# Fitting a helical minibinder to elongation factor P

The chemical problem at this site was how to cover exposed aromatic and aliphatic side chains while accommodating the charges around them. The target, elongation factor P from a Planctomycetota bacterium, offered a patch of strands and loops in which tyrosines, methionine and leucine lay among acidic and amide groups. Structures and binding effects alike, however plausible, were only computed, never measured.

Target sequence: MANVDTSELRNGIKVIFDRAPWIVLNVDFVKPGKGQAFYKIRVQNLLTGNSQEKTLRSGEKVEAADVTDADMSYLYADANGYVFMDKNTYDQITVPTKAVGDQKDFLLENMDVSVTLWNGEPIAVRLPNSVVMEIVYTEPAVKGDTQSRVMKPAKLATGAEVQVPIFVAQGDKITINTQSREYLGRAGK

Starting binder, 66 residues: QEPELFEEMRREVEEMLRERPGGSTLEIMKAAVAIMREKGLNSPNYEAYRRYAEGVKRAILEYAAQ

Computed backbone of the complex, before any changes:
């Protein structure tokens, strides 16, 4: 496997630290008045999501991580996890429940996702930034209150609960930010 | 038993193709997975499943190449 020289580091490069895959978020080259030049990099652990800063001497070698992203479509879930189909090869892959995490709340059949693979094994799923979902239960809508910021809970078909404005009705389709879980608006009445 | 299940699945996929002759390859592959699930053929301990899925995939790709 190829090593990466510090001069080749840039945002998006995947490397191995501490026997885990990391993605480079930021690279700063520092040349002090005296002493050896070095690189300050901000990296994120692809398994844990944790970020940290590392300092590398200029010319130091770092092992490249075999990390790829694949465009997939969600098929179904079973006892082993969530099953996806690669949109280009049609191969099926099961992503463990732990790697999907709370994103299961917004995962809909046939949804397009990106699956991150390390050494061919699925380690993460990235959903679209927003999703349209139907409300299966919420309290009756309060009519005429479209300027109100008063919120109420609403239940989605996945079992997830989100906050919606009080003018939203059961059966409405809403757009939700899949990362923040925030209501973004009604989608097609 | 396994050859019979493969032929049954192939026949159902061919019938699906006749009924919906505009479907993308992805849509056809997804429908084939649904058929395999309906017949209990998508087990996670899946050597038999994998063999059947590869056979169905190959048949669909060969059909599409005509």
């Amino acid at each position: 496997m190829a090593n990466v020289d510090t001069s080749e580091l840039r945002n998006g490069i995947k490397v191995i630290f501490d026997r885990a895959p990391w993605i480079v978020l930021n690279v700063d080259f520092v040349k002090p008045g005296k002493g050896q030049a070095f690189y300050k990099i901000r990296v994120q652990n692809l398994l844990t999501g944790n970020s940290q800063e590392k300092t590398l001497r200029s010319g130091e070698k770092v092992e490249a991580a075999d990390v790829t992203d694949a465009d997939m479509s969600y098929l179904y879930a079973d006892a082993n996890g969530y099953v996806f189909m690669d949109k280009n090869t049609y191969d099926q892959i099961t992503v463990p429940t732990k790697a999907v995490g709370d994103q299961k709340d917004f995962l809909l059949e046939n949804m397009d996702v990106s699956v991150t693979l390390w050494n061919g094994e699925p380690i993460a799923v990235r959903l679209p930034n927003s999703v349209v979902m139907e409300i299966v239960y919420t309290e009756p809508a309060v009519k005429g209150d479209t300027q109100s910021r008063v919120m109420k809970p609403a239940k989605l078909a996945t079992g997830a609960e989100v906050q919606v404005p009080i003018f939203v009705a059961q059966g409405d389709k809403i757009t939700i930010n899949t990362q923040s879980r925030e209501y973004l608006g009604r989608a097609g009445k | 038993q396994e050859p019979e299940l493969f032929e049954e699945m192939r026949r159902e996929v061919e019938e699906m193709l006749r009924e919906r002759p505009g479907g993308s390859t992805l849509e056809i592959m997804k429908a084939a997975v649904a058929i395999m699930r309906e017949k209990g053929l998508n087990s996670p301990n899946y050597e038999a499943y994998r063999r059947y899925a590869e056979g169905v995939k190959r048949a669909i790709l060969e059909y599409a190449a005509q």

The binder met the target with its second helix, its third helix and the loop between them. Each step introduced mutations into the parent sequence, the best design up to that point, and was judged against it.

## The two contact helices

In step 1, incorporating L26F and L61E was predicted to reduce affinity sharply. Binder L26, on helix 2, had packed against target M85, K87 and Y90, while L61 on helix 3 also touched Y90. The variant had no reliable pose. Either a bulkier ring or a charge beside that tyrosine could have been responsible.

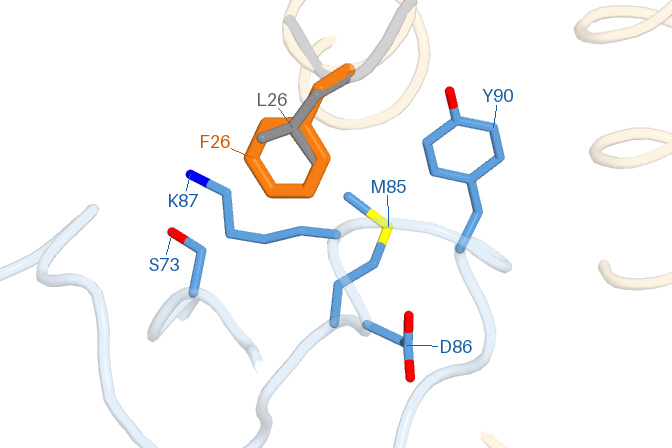
L26F near target M85, K87 and Y90, with the old side chain gray, the new one orange and target residues blue. These views use one predicted model apiece and draw its polar contacts as dashes; some don't hold up in repeat predictions, and the text doesn't count them.

As a result of R37K in step 2, predicted affinity decreased. The helix 2 arginine had rested on target Y76, and the lysine variant could not be placed with confidence. Since both residues are positive, arginine's reach or its flat guanidinium group probably mattered beyond charge alone.

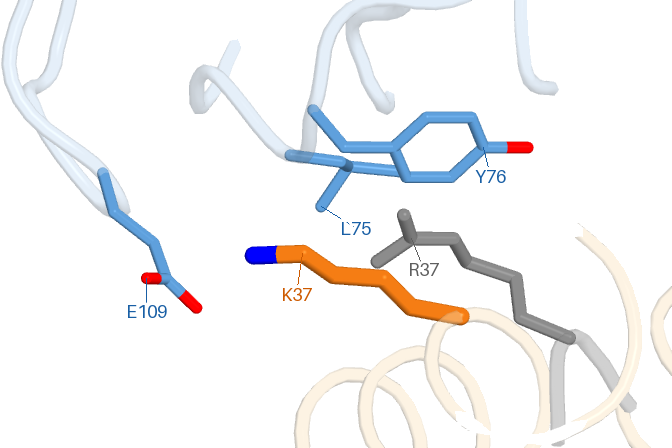
R37K with target L75, Y76 and E109.

With L26W and K57R in step 3, the modeled grip on the target loosened greatly. Binder K57, on helix 3, had packed on target Y90, hydrogen-bonded to the T89 backbone and formed a salt bridge with D91. No dependable pose emerged. The charge was preserved, but both replacements were larger and may have crowded Y90.

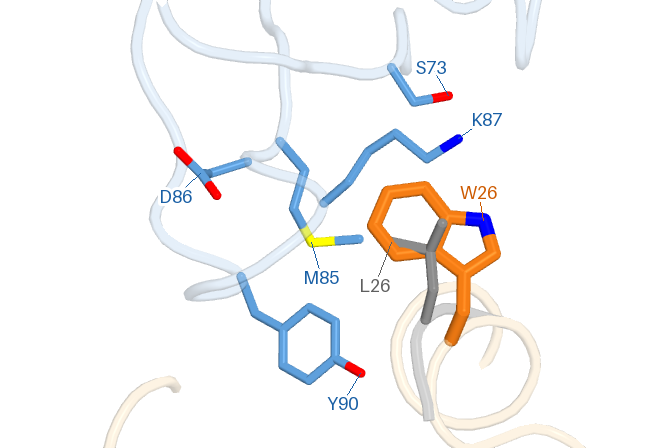
L26W with target M85, K87 and Y90.

Predicted binding strength for A53Y, in step 4, was higher than for the parent sequence. The helix 3 alanine had made no steady contact, whereas tyrosine packed on target Y90 and Q92 and hydrogen-bonded to the Y90 backbone. It apparently filled unused space with a ring that also supplied a polar anchor. Binder P44 gained contact with target V83, while K57 lost its bond to T89. A53Y was carried forward.

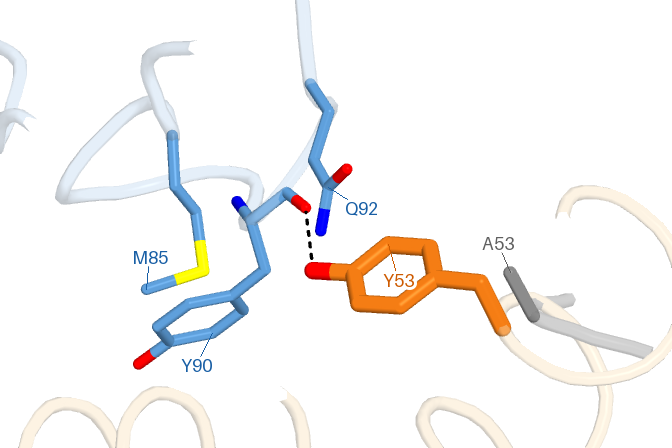
A53Y with target M85, Y90 and Q92.

When K30Q and Y53A were modeled in step 5, the complex was destabilized. Glutamine on helix 2 kept the lysine's hydrogen bond to target S73 and added packing on N110. Alanine, however, gave up all the tyrosine's contacts, and binder P44 left target V83. Given step 4, losing the tyrosine was the likelier cause.

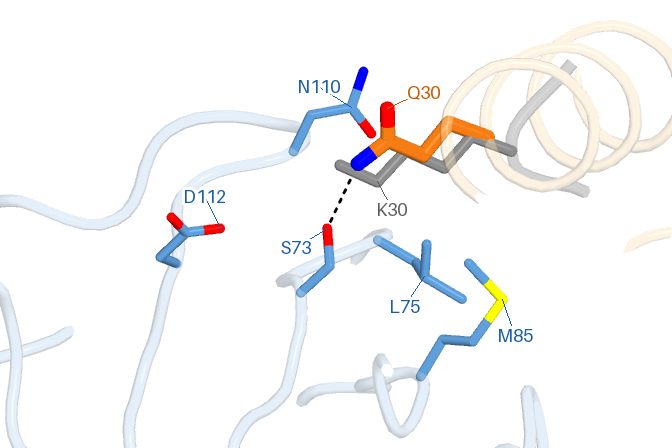
K30Q with target S73, M85 and N110.

## The connecting loop and its neighbors

For the N42D and N45E variant of step 6, predicted binding deteriorated severely. In the binder's loop, N42 had only grazed target Y76 and D78, and N45 had packed on N80. The variant found no convincing pose. Two new carboxylates near target D78 may have been repelled.

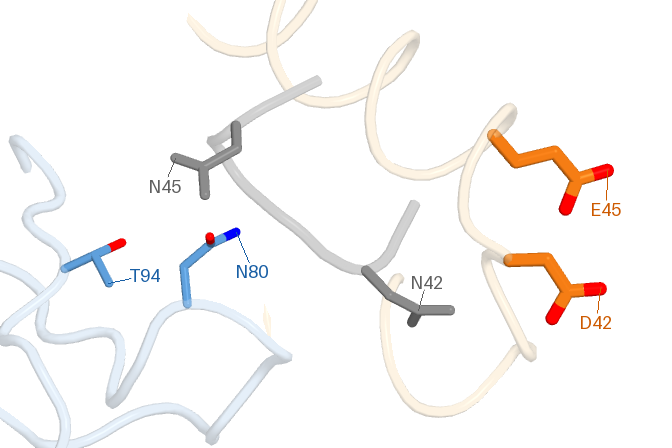
N45E and N42D, overlaid on the earlier design's pose, with target N80 and T94.

Incorporating N45S and Y49F in step 7 was also expected to reduce affinity greatly. Binder Y49, on helix 3, had hydrogen-bonded to target Y76 and Q92 and packed on Q92. Phenylalanine lacks the hydroxyl for such bonds, and serine shortened the side chain that had met target N80. With no trustworthy pose, I could not tell which loss mattered more.

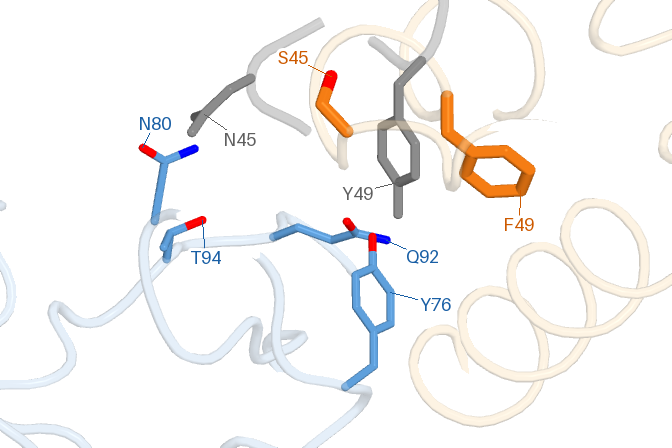
Y49F and N45S, overlaid on the earlier design's pose, with target Y76, N80, Q92 and T94.

As a result of K30L and P44A in step 8, computed affinity increased. Leucine traded the hydrogen bond to target S73 for packing on M85 and N110. In the loop, alanine replaced proline's contact with target V83 by packing on D78 and A79, with a backbone hydrogen bond to D78. Binder R37 also gained a salt bridge to target E109, while binder N42 packed on target Y76 and the S43 backbone hydrogen-bonded to it. Better nonpolar coverage and a reseated loop could both have helped, and both mutations were kept.

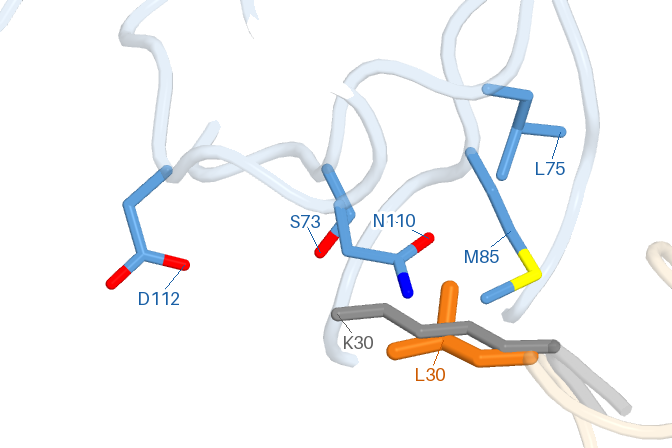
K30L with target S73, L75, M85 and N110.

## The surface around target Y90 and Y76

The predicted grip of the L26Y and L61E variant, step 9, loosened drastically. Both binder leucines had packed on target Y90, with L26 also against K87, and the variant had no reliable placement. Because this step shared L61E with step 1, the glutamate was as much a suspect as the ring.

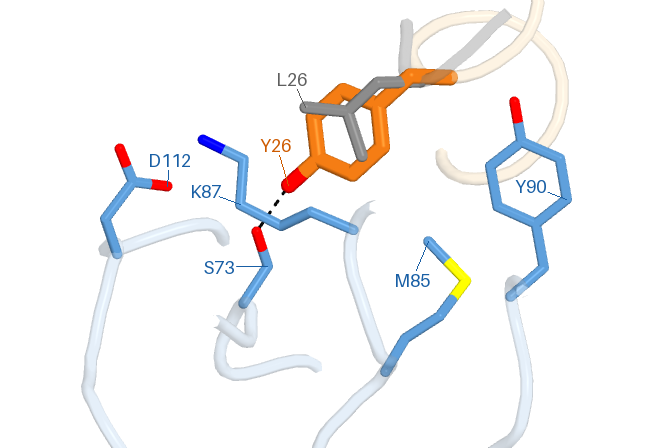
L26Y with target M85, K87 and Y90.

Modeled binding strength for Y53A with K57Y, in step 10, was far lower than for the parent sequence. Binder Y53 had engaged target Q92 and the Y90 backbone, and K57 had lain on Y90 while pairing with D91. The pose became uncertain. A tyrosine one turn along the helix apparently could not replace both the original ring and the positive charge.

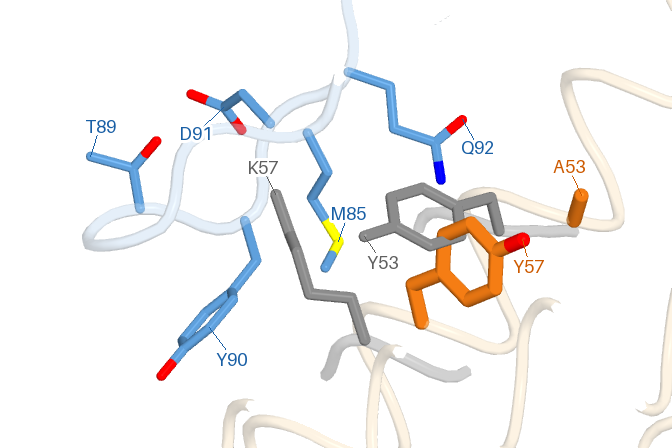
K57Y and Y53A with target Y90, D91 and Q92.

When V33L and R37V were modeled in step 11, the complex was strongly destabilized. On helix 2, V33 had packed on target L75 and Y76, and R37 had reached Y76 and E109. No credible pose remained. Valine could supply neither arginine's length nor its salt bridge, and the larger leucine may have fitted poorly too.

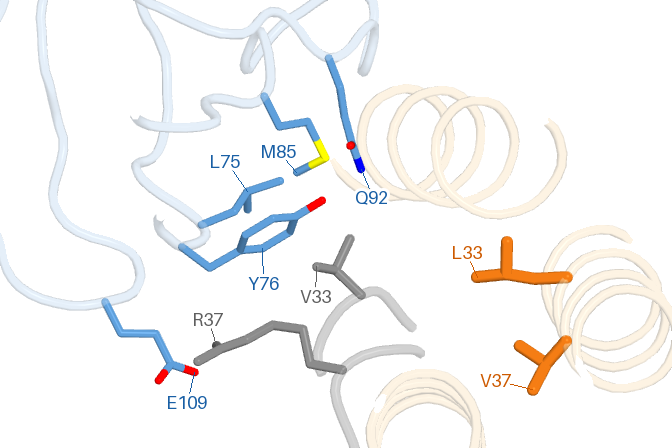
V33L and R37V, overlaid on the earlier design's pose, with target L75, Y76 and E109.

For the A44P and Y53A variant of step 12, predicted binding deteriorated badly, and the model settled on no firm pose. Binder Y53's contacts with target Y90 and Q92 were forfeited again. Proline, having no amide hydrogen, may also have disrupted the backbone bond that A44 had made to target D78.

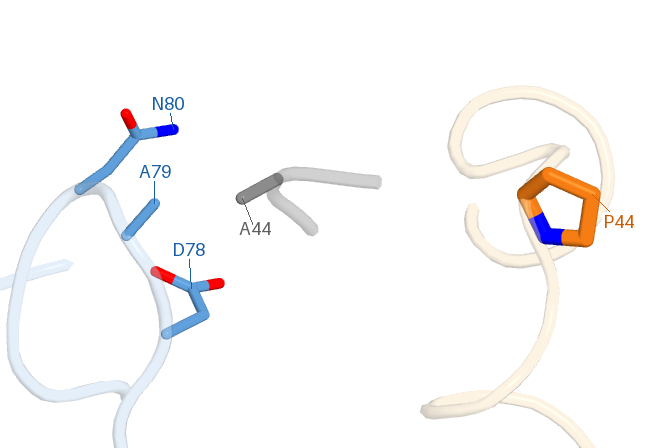
A44P, overlaid on the earlier design's pose, with target D78, A79 and N80.

Incorporating M29P and L30I in step 13 was predicted to cut affinity steeply. Proline still touched target M85 and Y90, as methionine had, while isoleucine kept N110 but lost M85. Binder T25 switched from packing on target Y90 to hydrogen bonding, and binder Y49 and Y53 gained packing on target Y76 and Y90, respectively. These shifts hardly explained so large a drop. I suspected strain from a proline within helix 2.

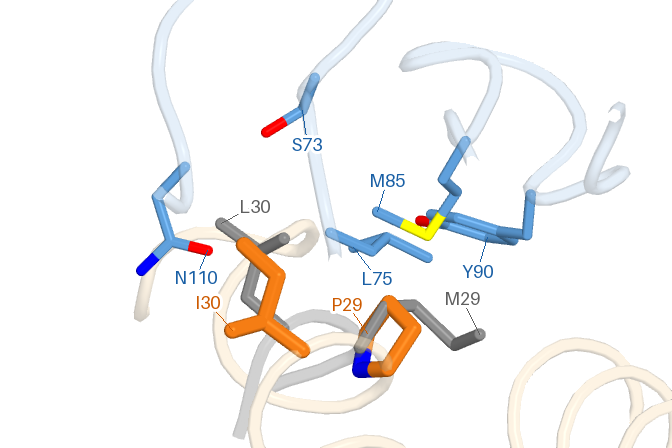
L30I and M29P with target M85, Y90 and N110.

As a result of L26I and R37E in step 14, computed affinity fell a long way, leaving no secure pose. Glutamate put a negative charge where the binder's arginine had paired with target E109, so repulsion was plausible. That obscured whether branched isoleucine could match leucine against target K87 and Y90.

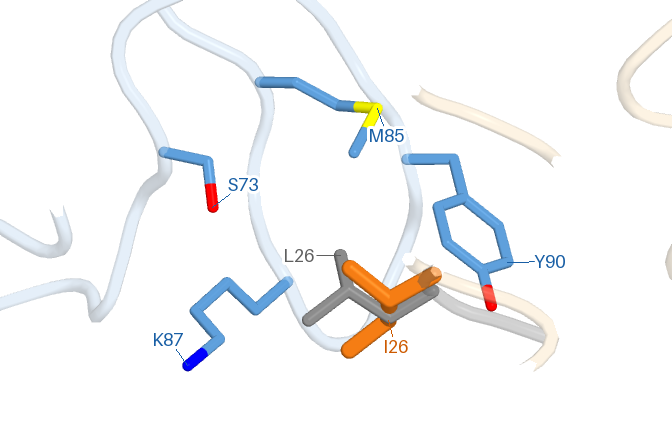
L26I with target M85, K87 and Y90.

With L26K and K57E in step 15, the predicted grip slackened dramatically. The variant could not be positioned reliably. On the parent sequence's geometry, lysine would have replaced leucine beside target K87, and glutamate would have faced target D91 in place of a salt bridge. Both mutations thus risked bringing like charges together.

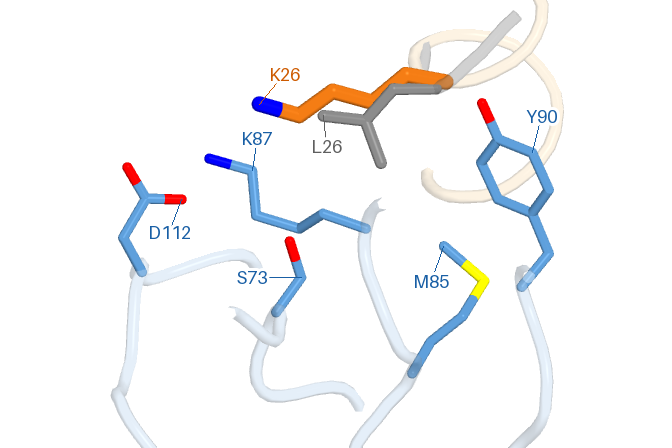
L26K, overlaid on the earlier design's pose, with target M85, K87 and Y90.

## The loop and its junctions with the helices

Predicted binding strength for A44N with K57N, in step 16, was far below that of the parent sequence, and the pose was unresolved. Asparagine may have been too bulky where binder A44 had nestled against target D78 and A79. At binder position 57, it lacked the charge to pair with target D91 and had less chain to lay over Y90.

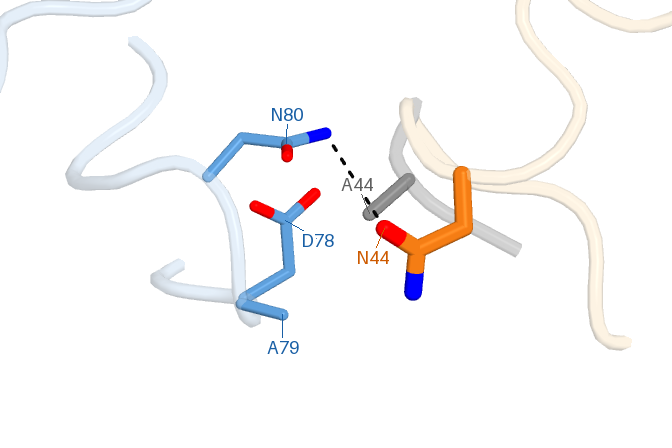
A44N with target D78, A79 and N80.

When T25V and E47P were modeled in step 17, the complex was stabilized. Valine on helix 2 packed on target Y90 as threonine had, with a methyl replacing the hydroxyl. Loop position 47 made no lasting contact before or after, and binder R37 added packing on target E109. The contacts explained little, although a greasier partner for Y90, a stiffer loop or one less negative charge might have helped. Both mutations were retained.

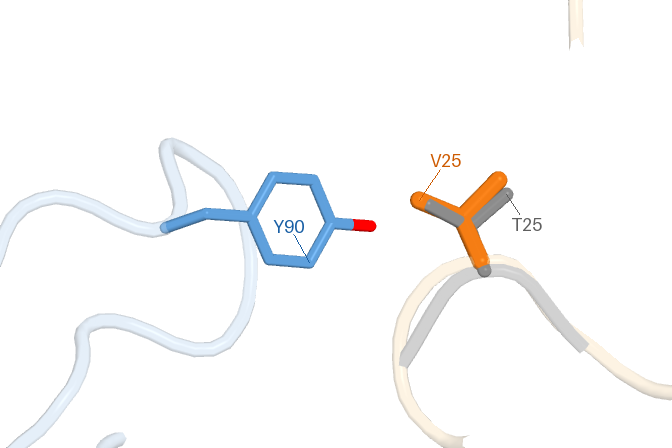
T25V with target Y90.

For the S24P and N42T variant of step 18, predicted binding deteriorated. Binder position 24, just before helix 2, stayed without a steady contact. Threonine kept the asparagine's packing on target Y76 but lost D78. Binder R37 also lost its packing on target E109, A44 its contact with A79, and R50 its hydrogen bond to T94. This suggested a wider loosening, which either mutation could have started.

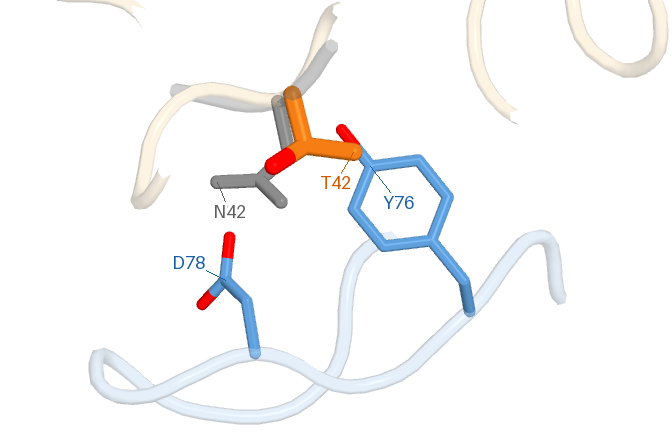
N42T with target Y76 and D78.

## What the target asked of a binder

The best design came from step 17 and carried T25V, K30L, P44A, E47P and A53Y. It had a confidently modeled interface and was predicted to bind far better than the starting binder.

Final sequence: QEPELFEEMRREVEEMLRERPGGSVLEIMLAAVAIMREKGLNSANYPAYRRYYEGVKRAILEYAAQ

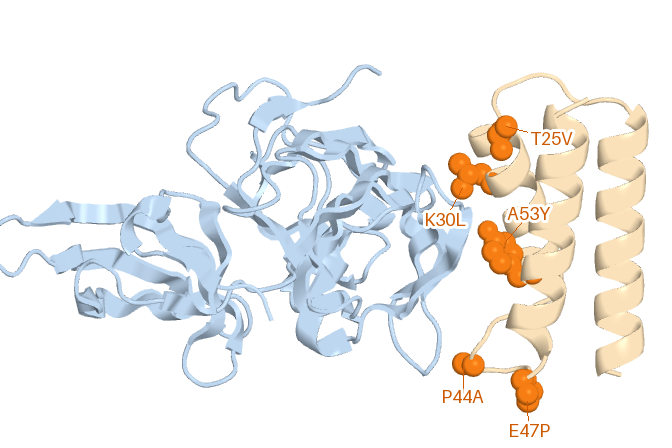
The final complex, with the target pale blue, the binder pale orange and side chains that differ from the start as orange spheres.

The predictions favored a nonpolar face on helix 2. Binder V25, L26 and M29, joined by L61 from helix 3, gathered around target Y90, while L30 covered M85 and N110 and V33 met L75. The clearest single-mutation evidence supported tyrosine at binder position 53, against target Q92 and the Y90 backbone, and arginine at 37, which ended up lying on Y76 and pairing with E109.

Around these, the models favored lysine at binder position 57 for target D91, the hydrogen-bonding Y49 and R50 for target Q92 and T94, and a neutral N42 and small A44 beside target D78.

The predictions argued against acidic residues facing target D78, D91 or E109, aromatic or charged replacements for the leucines around Y90, and proline in the middle of helix 2. Those warnings came from paired mutations, so they applied more firmly to the combinations than to any one residue.